# Side-chain replacements in a nanobody against 7,8-dihydroneopterin aldolase

The target is 7,8-dihydroneopterin aldolase from Bacteroidota.

Target sequence: MNGRIALEGLEFHAYHGVYPHERESGNFFEIDIAVETDFTQGAAHDDLRGTVNYETLFKIVKDEMEKPSKLLETVAEKIVSDVLEMLPPVAIVELKISKLNPPIGGKCKKATILLTRRR

Starting nanobody, numbered sequentially rather than by an antibody scheme: QVQLQESGGGLVQPGGSLRLSCAASGLTFTAGIMSWYRQAPGKERELVATTLVDSGLTQYADSVKGRFTISRDNAKNTVSLQMNSLKPEDTAVYYCNLVGDGYRDYYSYWGQGTQVTVSS

All structures and binding effects here are computed, and none has been tested by experiment.

## Leu52 to Asn and Leu57 to Ile

Both leucines sit in the binder's CDR2 loop against target Phe28, with Leu52 also reaching target Leu100 and Leu57 reaching target Glu11. Predicted binding after these replacements is sharply reduced.

The model finds no reliable pose. Polar Asn may suit this greasy patch poorly, or branched Ile may fit badly. The starting design remains the incumbent, the best so far.

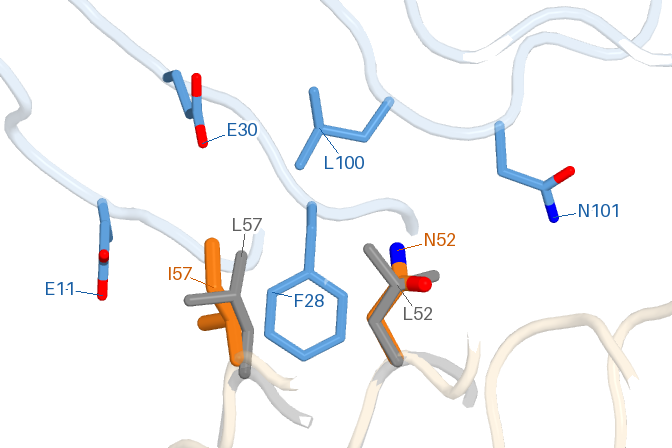
Leu52 to Asn and Leu57 to Ile, overlaid on the earlier pose near target Glu11, Phe28 and Leu100, with old side chains gray, new ones orange and target residues blue. These views use one predicted model apiece and draw its polar contacts as dashes; some don't hold up in repeat predictions, and the text doesn't count them.

## Thr58 to Val and Gly100 to Asn

Thr58 in CDR2 grazes target Phe28, and Gly100 in CDR3 grazes target Asn101. With these replacements, the complex is predicted to form about as readily.

Val58 stays marginal and Asn100 makes no lasting contact, which may explain the tolerance. Binder Asp101 and Tyr103 now meet target Asn101 and Gly106, respectively, to no evident benefit. The incumbent stays.

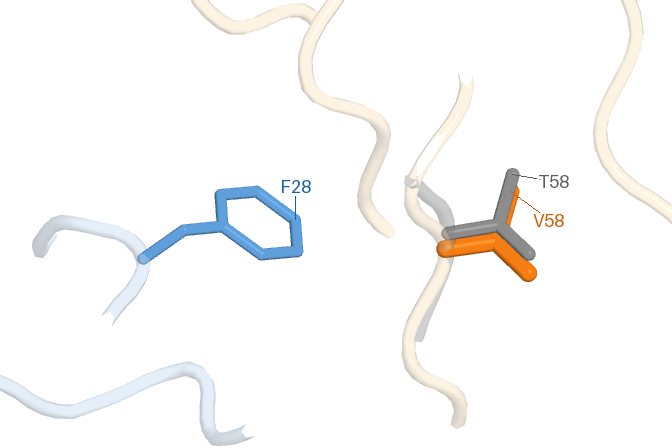
Thr58 to Val beside target Phe28.

## Leu52 to Ala and Gln59 to Glu

In CDR2, Leu52 rests on target Phe28 and Leu100, and Gln59 on target His13 and Phe28. The predicted consequence is greatly weakened binding.

The variant cannot be placed with confidence and is dropped. Lost hydrophobic surface or a new charge beside the phenyl ring could be responsible.

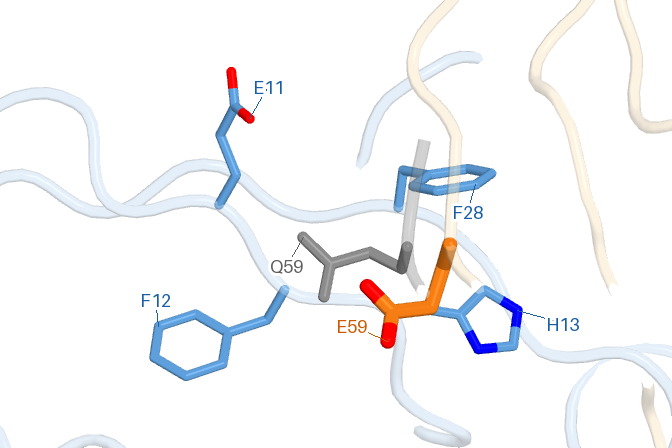
Gln59 to Glu near target His13 and Phe28.

## Arg104 to Leu and Tyr107 to Arg

These CDR3 residues lie at the rim, Arg104 brushing target Gly105 and Tyr107 brushing target His21. If the binder takes on both replacements, its engagement is expected to be severely impaired.

No dependable pose emerges, and such faint original contacts do not explain the loss. Neither replacement is kept.

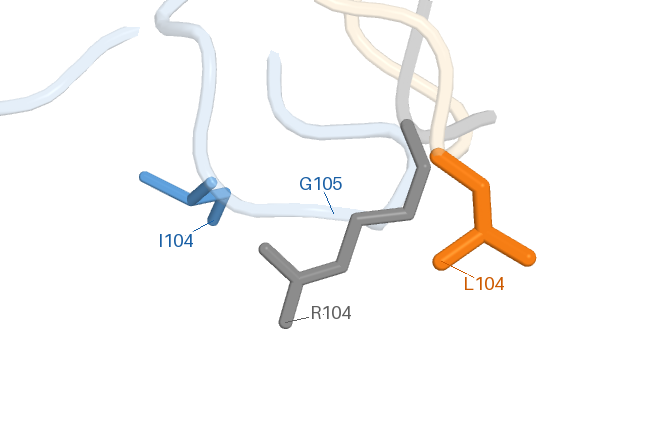
Arg104 to Leu near target Ile104 and Gly105.

## Ile33 to Lys and Leu57 to Phe

Ile33 in CDR1 lies against target Asn27 and Phe28, while binder Leu57 meets target Glu11 and Phe28. This variant's modeled binding is greatly diminished.

Its placement is uncertain. Burying a charged lysine against Phe28 would probably be costly, though the bulkier Phe57 may also interfere. The incumbent stands.

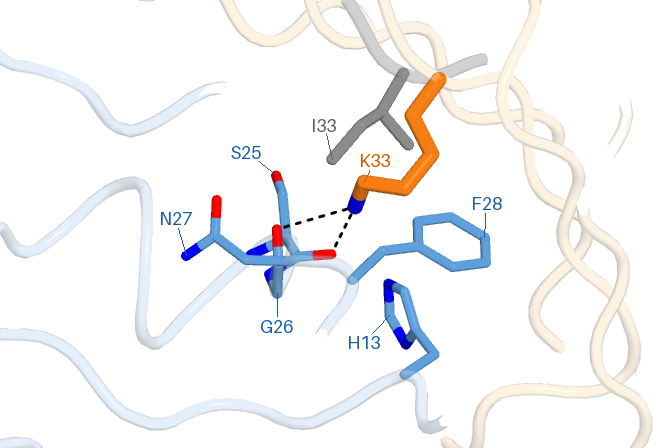
Ile33 to Lys near target Asn27 and Phe28.

## Thr50 to Ile and Gly102 to Arg

Thr50 in CDR2 contacts target His13 and Phe28, and Gly102 in CDR3 skims target Gly105 through Lys107. Computed binding after the replacements is much reduced, so both are discarded.

There is no trustworthy pose to inspect. Both add bulk, which could crowd the interface, and arginine could also restrict a loop that glycine leaves flexible.

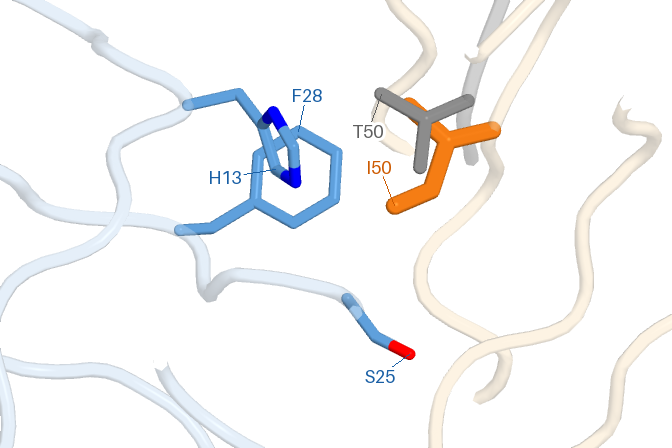
Thr50 to Ile near target His13, Ser25 and Phe28.

## Thr51 to Ile and Ser108 to Gly

Thr51 in CDR2 hardly reaches target Phe28, whereas Ser108 in CDR3 hydrogen-bonds to target Ser25. With this pair replaced, the complex is predicted to form less readily.

The binding geometry is unresolved. Glycine has no hydroxyl to offer target Ser25, a plausible cause, although Ile51 may contribute. The incumbent is unchanged.

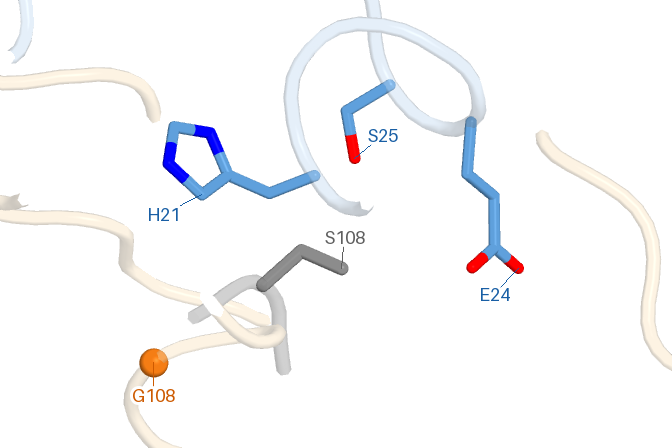
Ser108 to Gly near target His21, Glu24 and Ser25.

## Gly100 to Ala and Tyr106 to Arg

In CDR3, Gly100 grazes target Asn101. Binder Tyr106 lies against target Tyr19, His21 and Pro103, with one hydrogen bond from its backbone to His21 and another to the backbone of target Gly105. The predicted consequence is greatly strengthened binding.

Arg106 keeps the His21 and Pro103 contacts and now bonds to the backbone of target Asn101, while Ala100 has no steady contact. Arginine's long, donor-rich side chain may suit this target loop, and alanine may stiffen CDR3, but their contributions cannot be separated. Both enter the new incumbent.

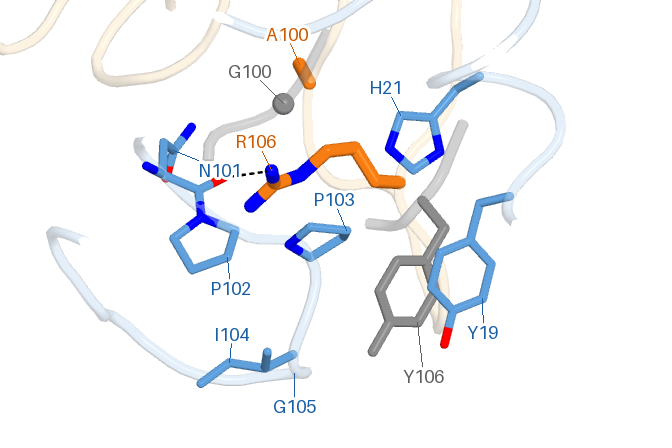
Tyr106 to Arg and Gly100 to Ala near target Tyr19, His21, Asn101 and Pro103.

## Leu57 to Tyr and Asn97 to Ser

Binder Leu57 touches target Glu11 and Phe28, and Asn97 in CDR3 hydrogen-bonds to target Ser25. If the binder takes on these replacements, its engagement is expected to be badly impaired.

Tyr57 adds contact with target Leu100 and a hydrogen bond to target Glu30, and binder Arg104 picks up target Tyr19. But Ser97 scarcely reaches Ser25, binder Tyr37 loses its bond to that residue's backbone, and binder Ser108 and Trp110 lose packing against target His21 and Glu24. A looser hold on this target helix seems to outweigh the gains, and the variant is set aside.

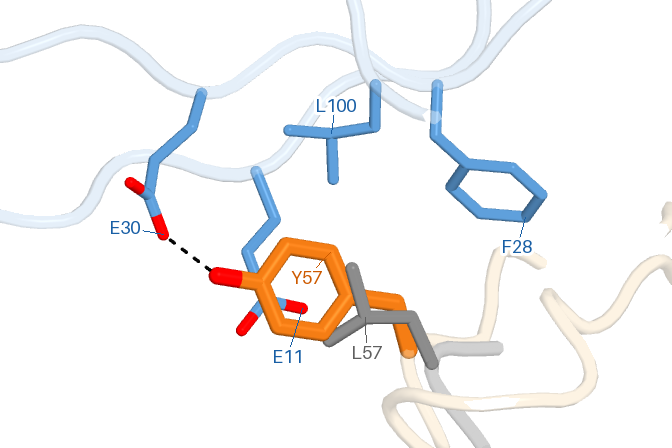
Leu57 to Tyr near target Glu11, Phe28, Glu30 and Leu100.

## Leu57 to Phe and Ser108 to Asp

Binder Leu57 sits on target Glu11 and Phe28, while binder Ser108 touches target His21 and bonds to target Ser25. This variant's predicted binding is sharply diminished.

No convincing pose appears. The ring may be too large at position 57, or Asp108 may be repelled by nearby target Glu24. The incumbent holds.

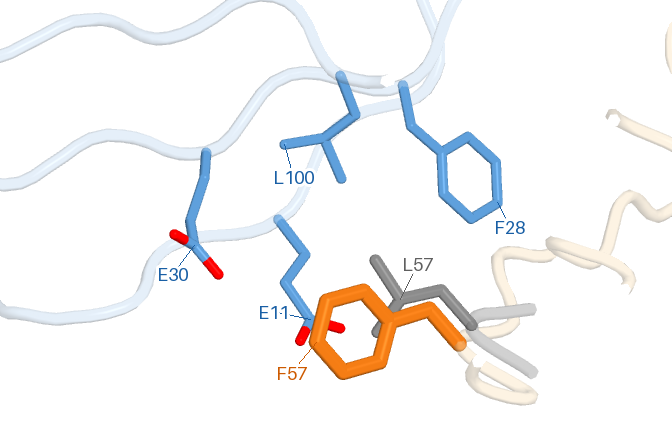
Leu57 to Phe near target Glu11 and Phe28.

## Leu52 to Ile and Arg106 to Gly

Binder Leu52 covers target Phe28 and Leu100, and binder Arg106 engages target His21, Asn101 and Pro103. Modeled binding after these replacements is heavily reduced.

The variant has no reliable placement and is dropped. Glycine removes the side chain spanning the target's helix and loop, a likely cost, though Ile52 may also fit poorly.

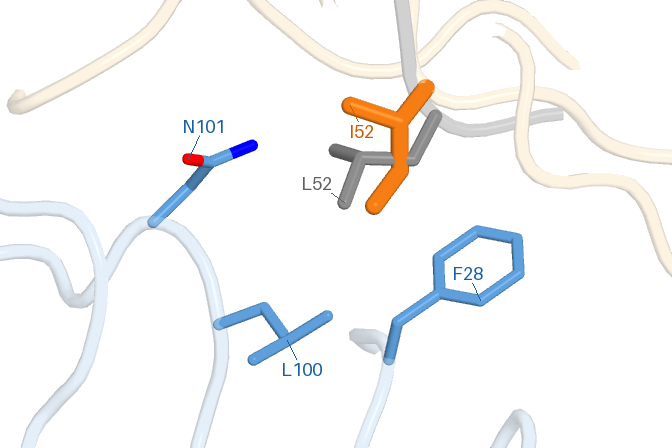
Leu52 to Ile near target Phe28, Leu100 and Asn101.

## Leu52 to Thr and Val99 to Asn

Binder Leu52 meets target Phe28 and Leu100, and Val99 in CDR3 leans on target His21. With both replaced, the complex is predicted to form far less readily.

The model settles on no clear pose. Two nonpolar contact residues turn polar, and may shed water without finding compensating partners. Neither is carried forward.

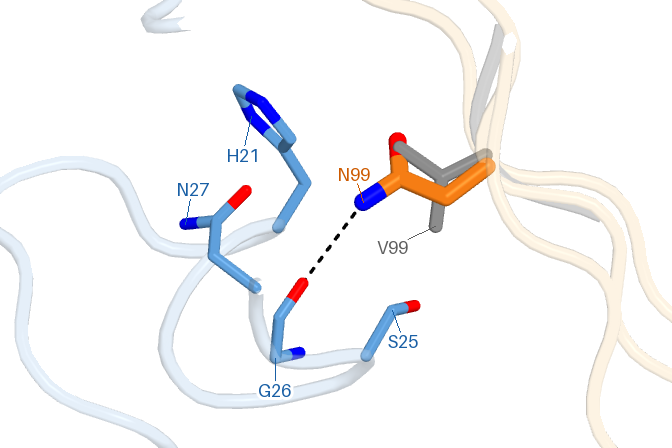
Val99 to Asn near target His21, Ser25 and Asn27.

## Leu52 to Arg and Val99 to Pro

The same binder residues change, Leu52 against target Phe28 and Leu100, and Val99 against target His21. The computed consequence is much weaker binding.

With the pose uncertain, the cause is a guess: arginine brings charge to a hydrophobic patch, and proline may distort CDR3. The incumbent remains.

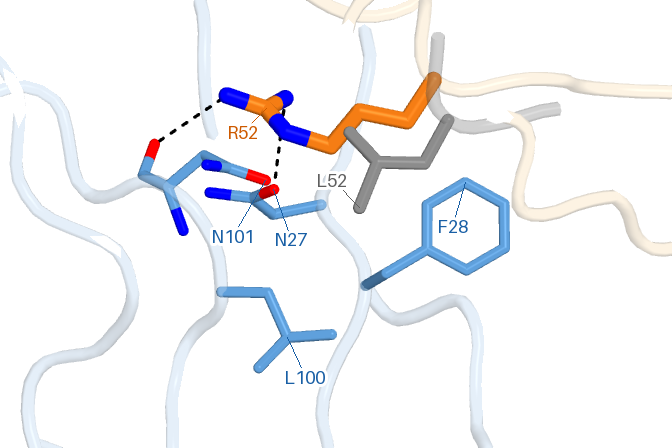
Leu52 to Arg near target Phe28 and Leu100.

## Leu57 to Ile and Arg106 to Glu

Binder Leu57 contacts target Glu11 and Phe28. Binder Arg106 lies along target His21 and Pro103 and bonds to the backbone of target Asn101. If the binder adopts this pair, its engagement is expected to be severely impaired.

No credible pose results, and the pair is discarded. Glutamate's side chain cannot donate a hydrogen bond to a backbone carbonyl, and Ile57 may disturb the packing.

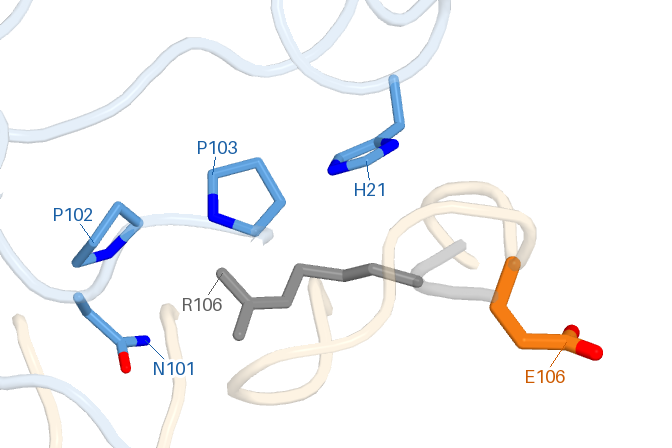
Arg106 to Glu near target His21, Asn101 and Pro103.

## Gly32 to Leu and Leu52 to Ala

Gly32 in CDR1 just reaches target Asn101, and binder Leu52 rests on target Phe28 and Leu100. This variant's predicted binding is enhanced, making it the incumbent.

Leu32 remains peripheral, and Ala52 keeps Phe28 but gives up Leu100. Binder Ser108 gains a hydrogen bond to target Glu24. Binder Gln59 shifts its bond from the backbone of target Glu11 to that of His13 and leaves target Phe12, while binder Tyr37 loses its bond to target Ser25.

The smaller Ala52 may let the binder settle differently, or Leu32 may reshape CDR1. Ala52 fared badly alongside Glu59 earlier, so its companions seem to matter.

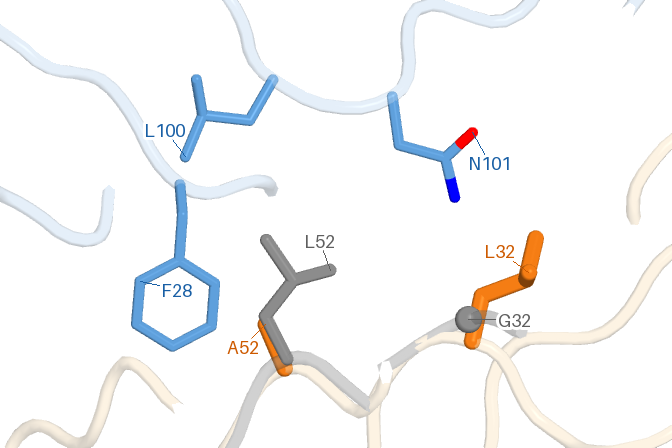
Leu52 to Ala and Gly32 to Leu near target Phe28, Leu100 and Asn101.

## Arg106 to Glu and Ser108 to Asp

Binder Arg106 holds target His21, Asn101 and Pro103, while binder Ser108 touches target His21 and bonds to target Glu24 and Ser25. Predicted binding after these replacements is reduced.

Glu106 has no stable contact, and Asp108 keeps His21 and Ser25 but loses Glu24, plausibly through charge repulsion. New packing by binder Leu32, Tyr103 and Tyr107 may cushion the loss. The incumbent stays.

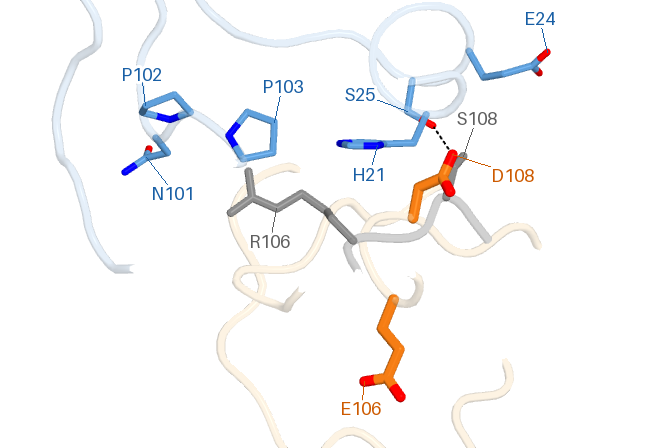
Ser108 to Asp and Arg106 to Glu near target His21, Glu24, Ser25 and Asn101.

## Leu32 to Gly and Arg106 to Tyr

Both replacements restore starting residues. Binder Leu32 grazes target Asn101, whose backbone bonds to binder Arg106. With these reversions, the complex is predicted to form far less readily.

Tyr106 retains the contacts with target His21 and Pro103 but lacks the Asn101 bond, and Gly32 makes no steady contact. Packing against target Glu24 passes from binder Ser108 to Trp110. The missing Asn101 bond is a likely cause, though Gly32 may also loosen CDR1. Neither reversion is kept.

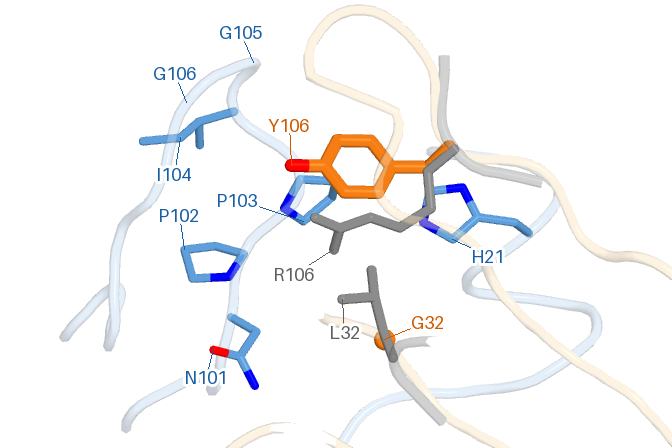
Arg106 to Tyr and Leu32 to Gly near target His21, Asn101 and Pro103.

## Gly32 to Leu, Leu52 to Ala, Gly100 to Ala and Tyr106 to Arg together

The best design carries these four replacements. It is predicted to bind far better than the start, with a confidently modeled interface.

Final sequence: QVQLQESGGGLVQPGGSLRLSCAASGLTFTALIMSWYRQAPGKERELVATTAVDSGLTQYADSVKGRFTISRDNAKNTVSLQMNSLKPEDTAVYYCNLVADGYRDRYSYWGQGTQVTVSS

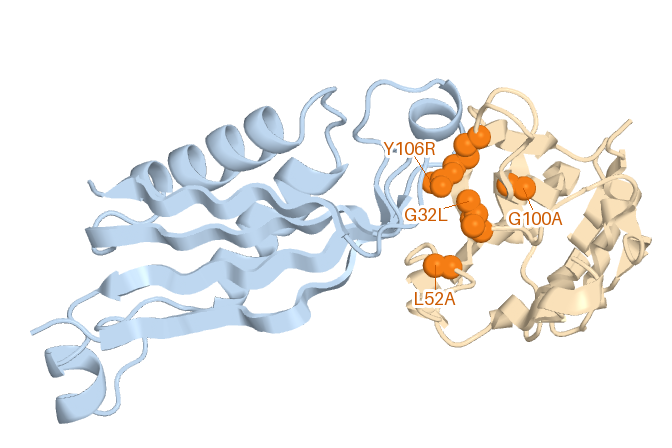
The final complex, with the target pale blue, the binder pale orange and side chains that differ from the start as orange spheres.

## What this target wants from a binder

Because replacements come in pairs, preferences at single positions are inferences. Over the target strands bearing His13 and Phe28, the predictions favor uncharged, nonaromatic side chains: binder Ile33, Leu47, Thr50, Ala52, Leu57 and Gln59. Position 52 accommodates leucine or, in a suitable background, alanine.

At the target helix, they favor neutral hydrogen-bonding partners: binder Asn97 and Ser108 for target Ser25, and Ser108 and Trp110 for target Glu24. Binder Tyr37 adds a bond to target Tyr15. At binder position 106 they favor arginine, which spans target His21 and Pro103 and reaches the Asn101 backbone. Binder Leu32 and Ala100 accompany the gains with little direct contact.

The predictions argue against new charges around target Phe28, aromatic or beta-branched residues at binder position 57, acids at binder positions 106 and 108, and extra contacts gained at the expense of the hold on the target helix.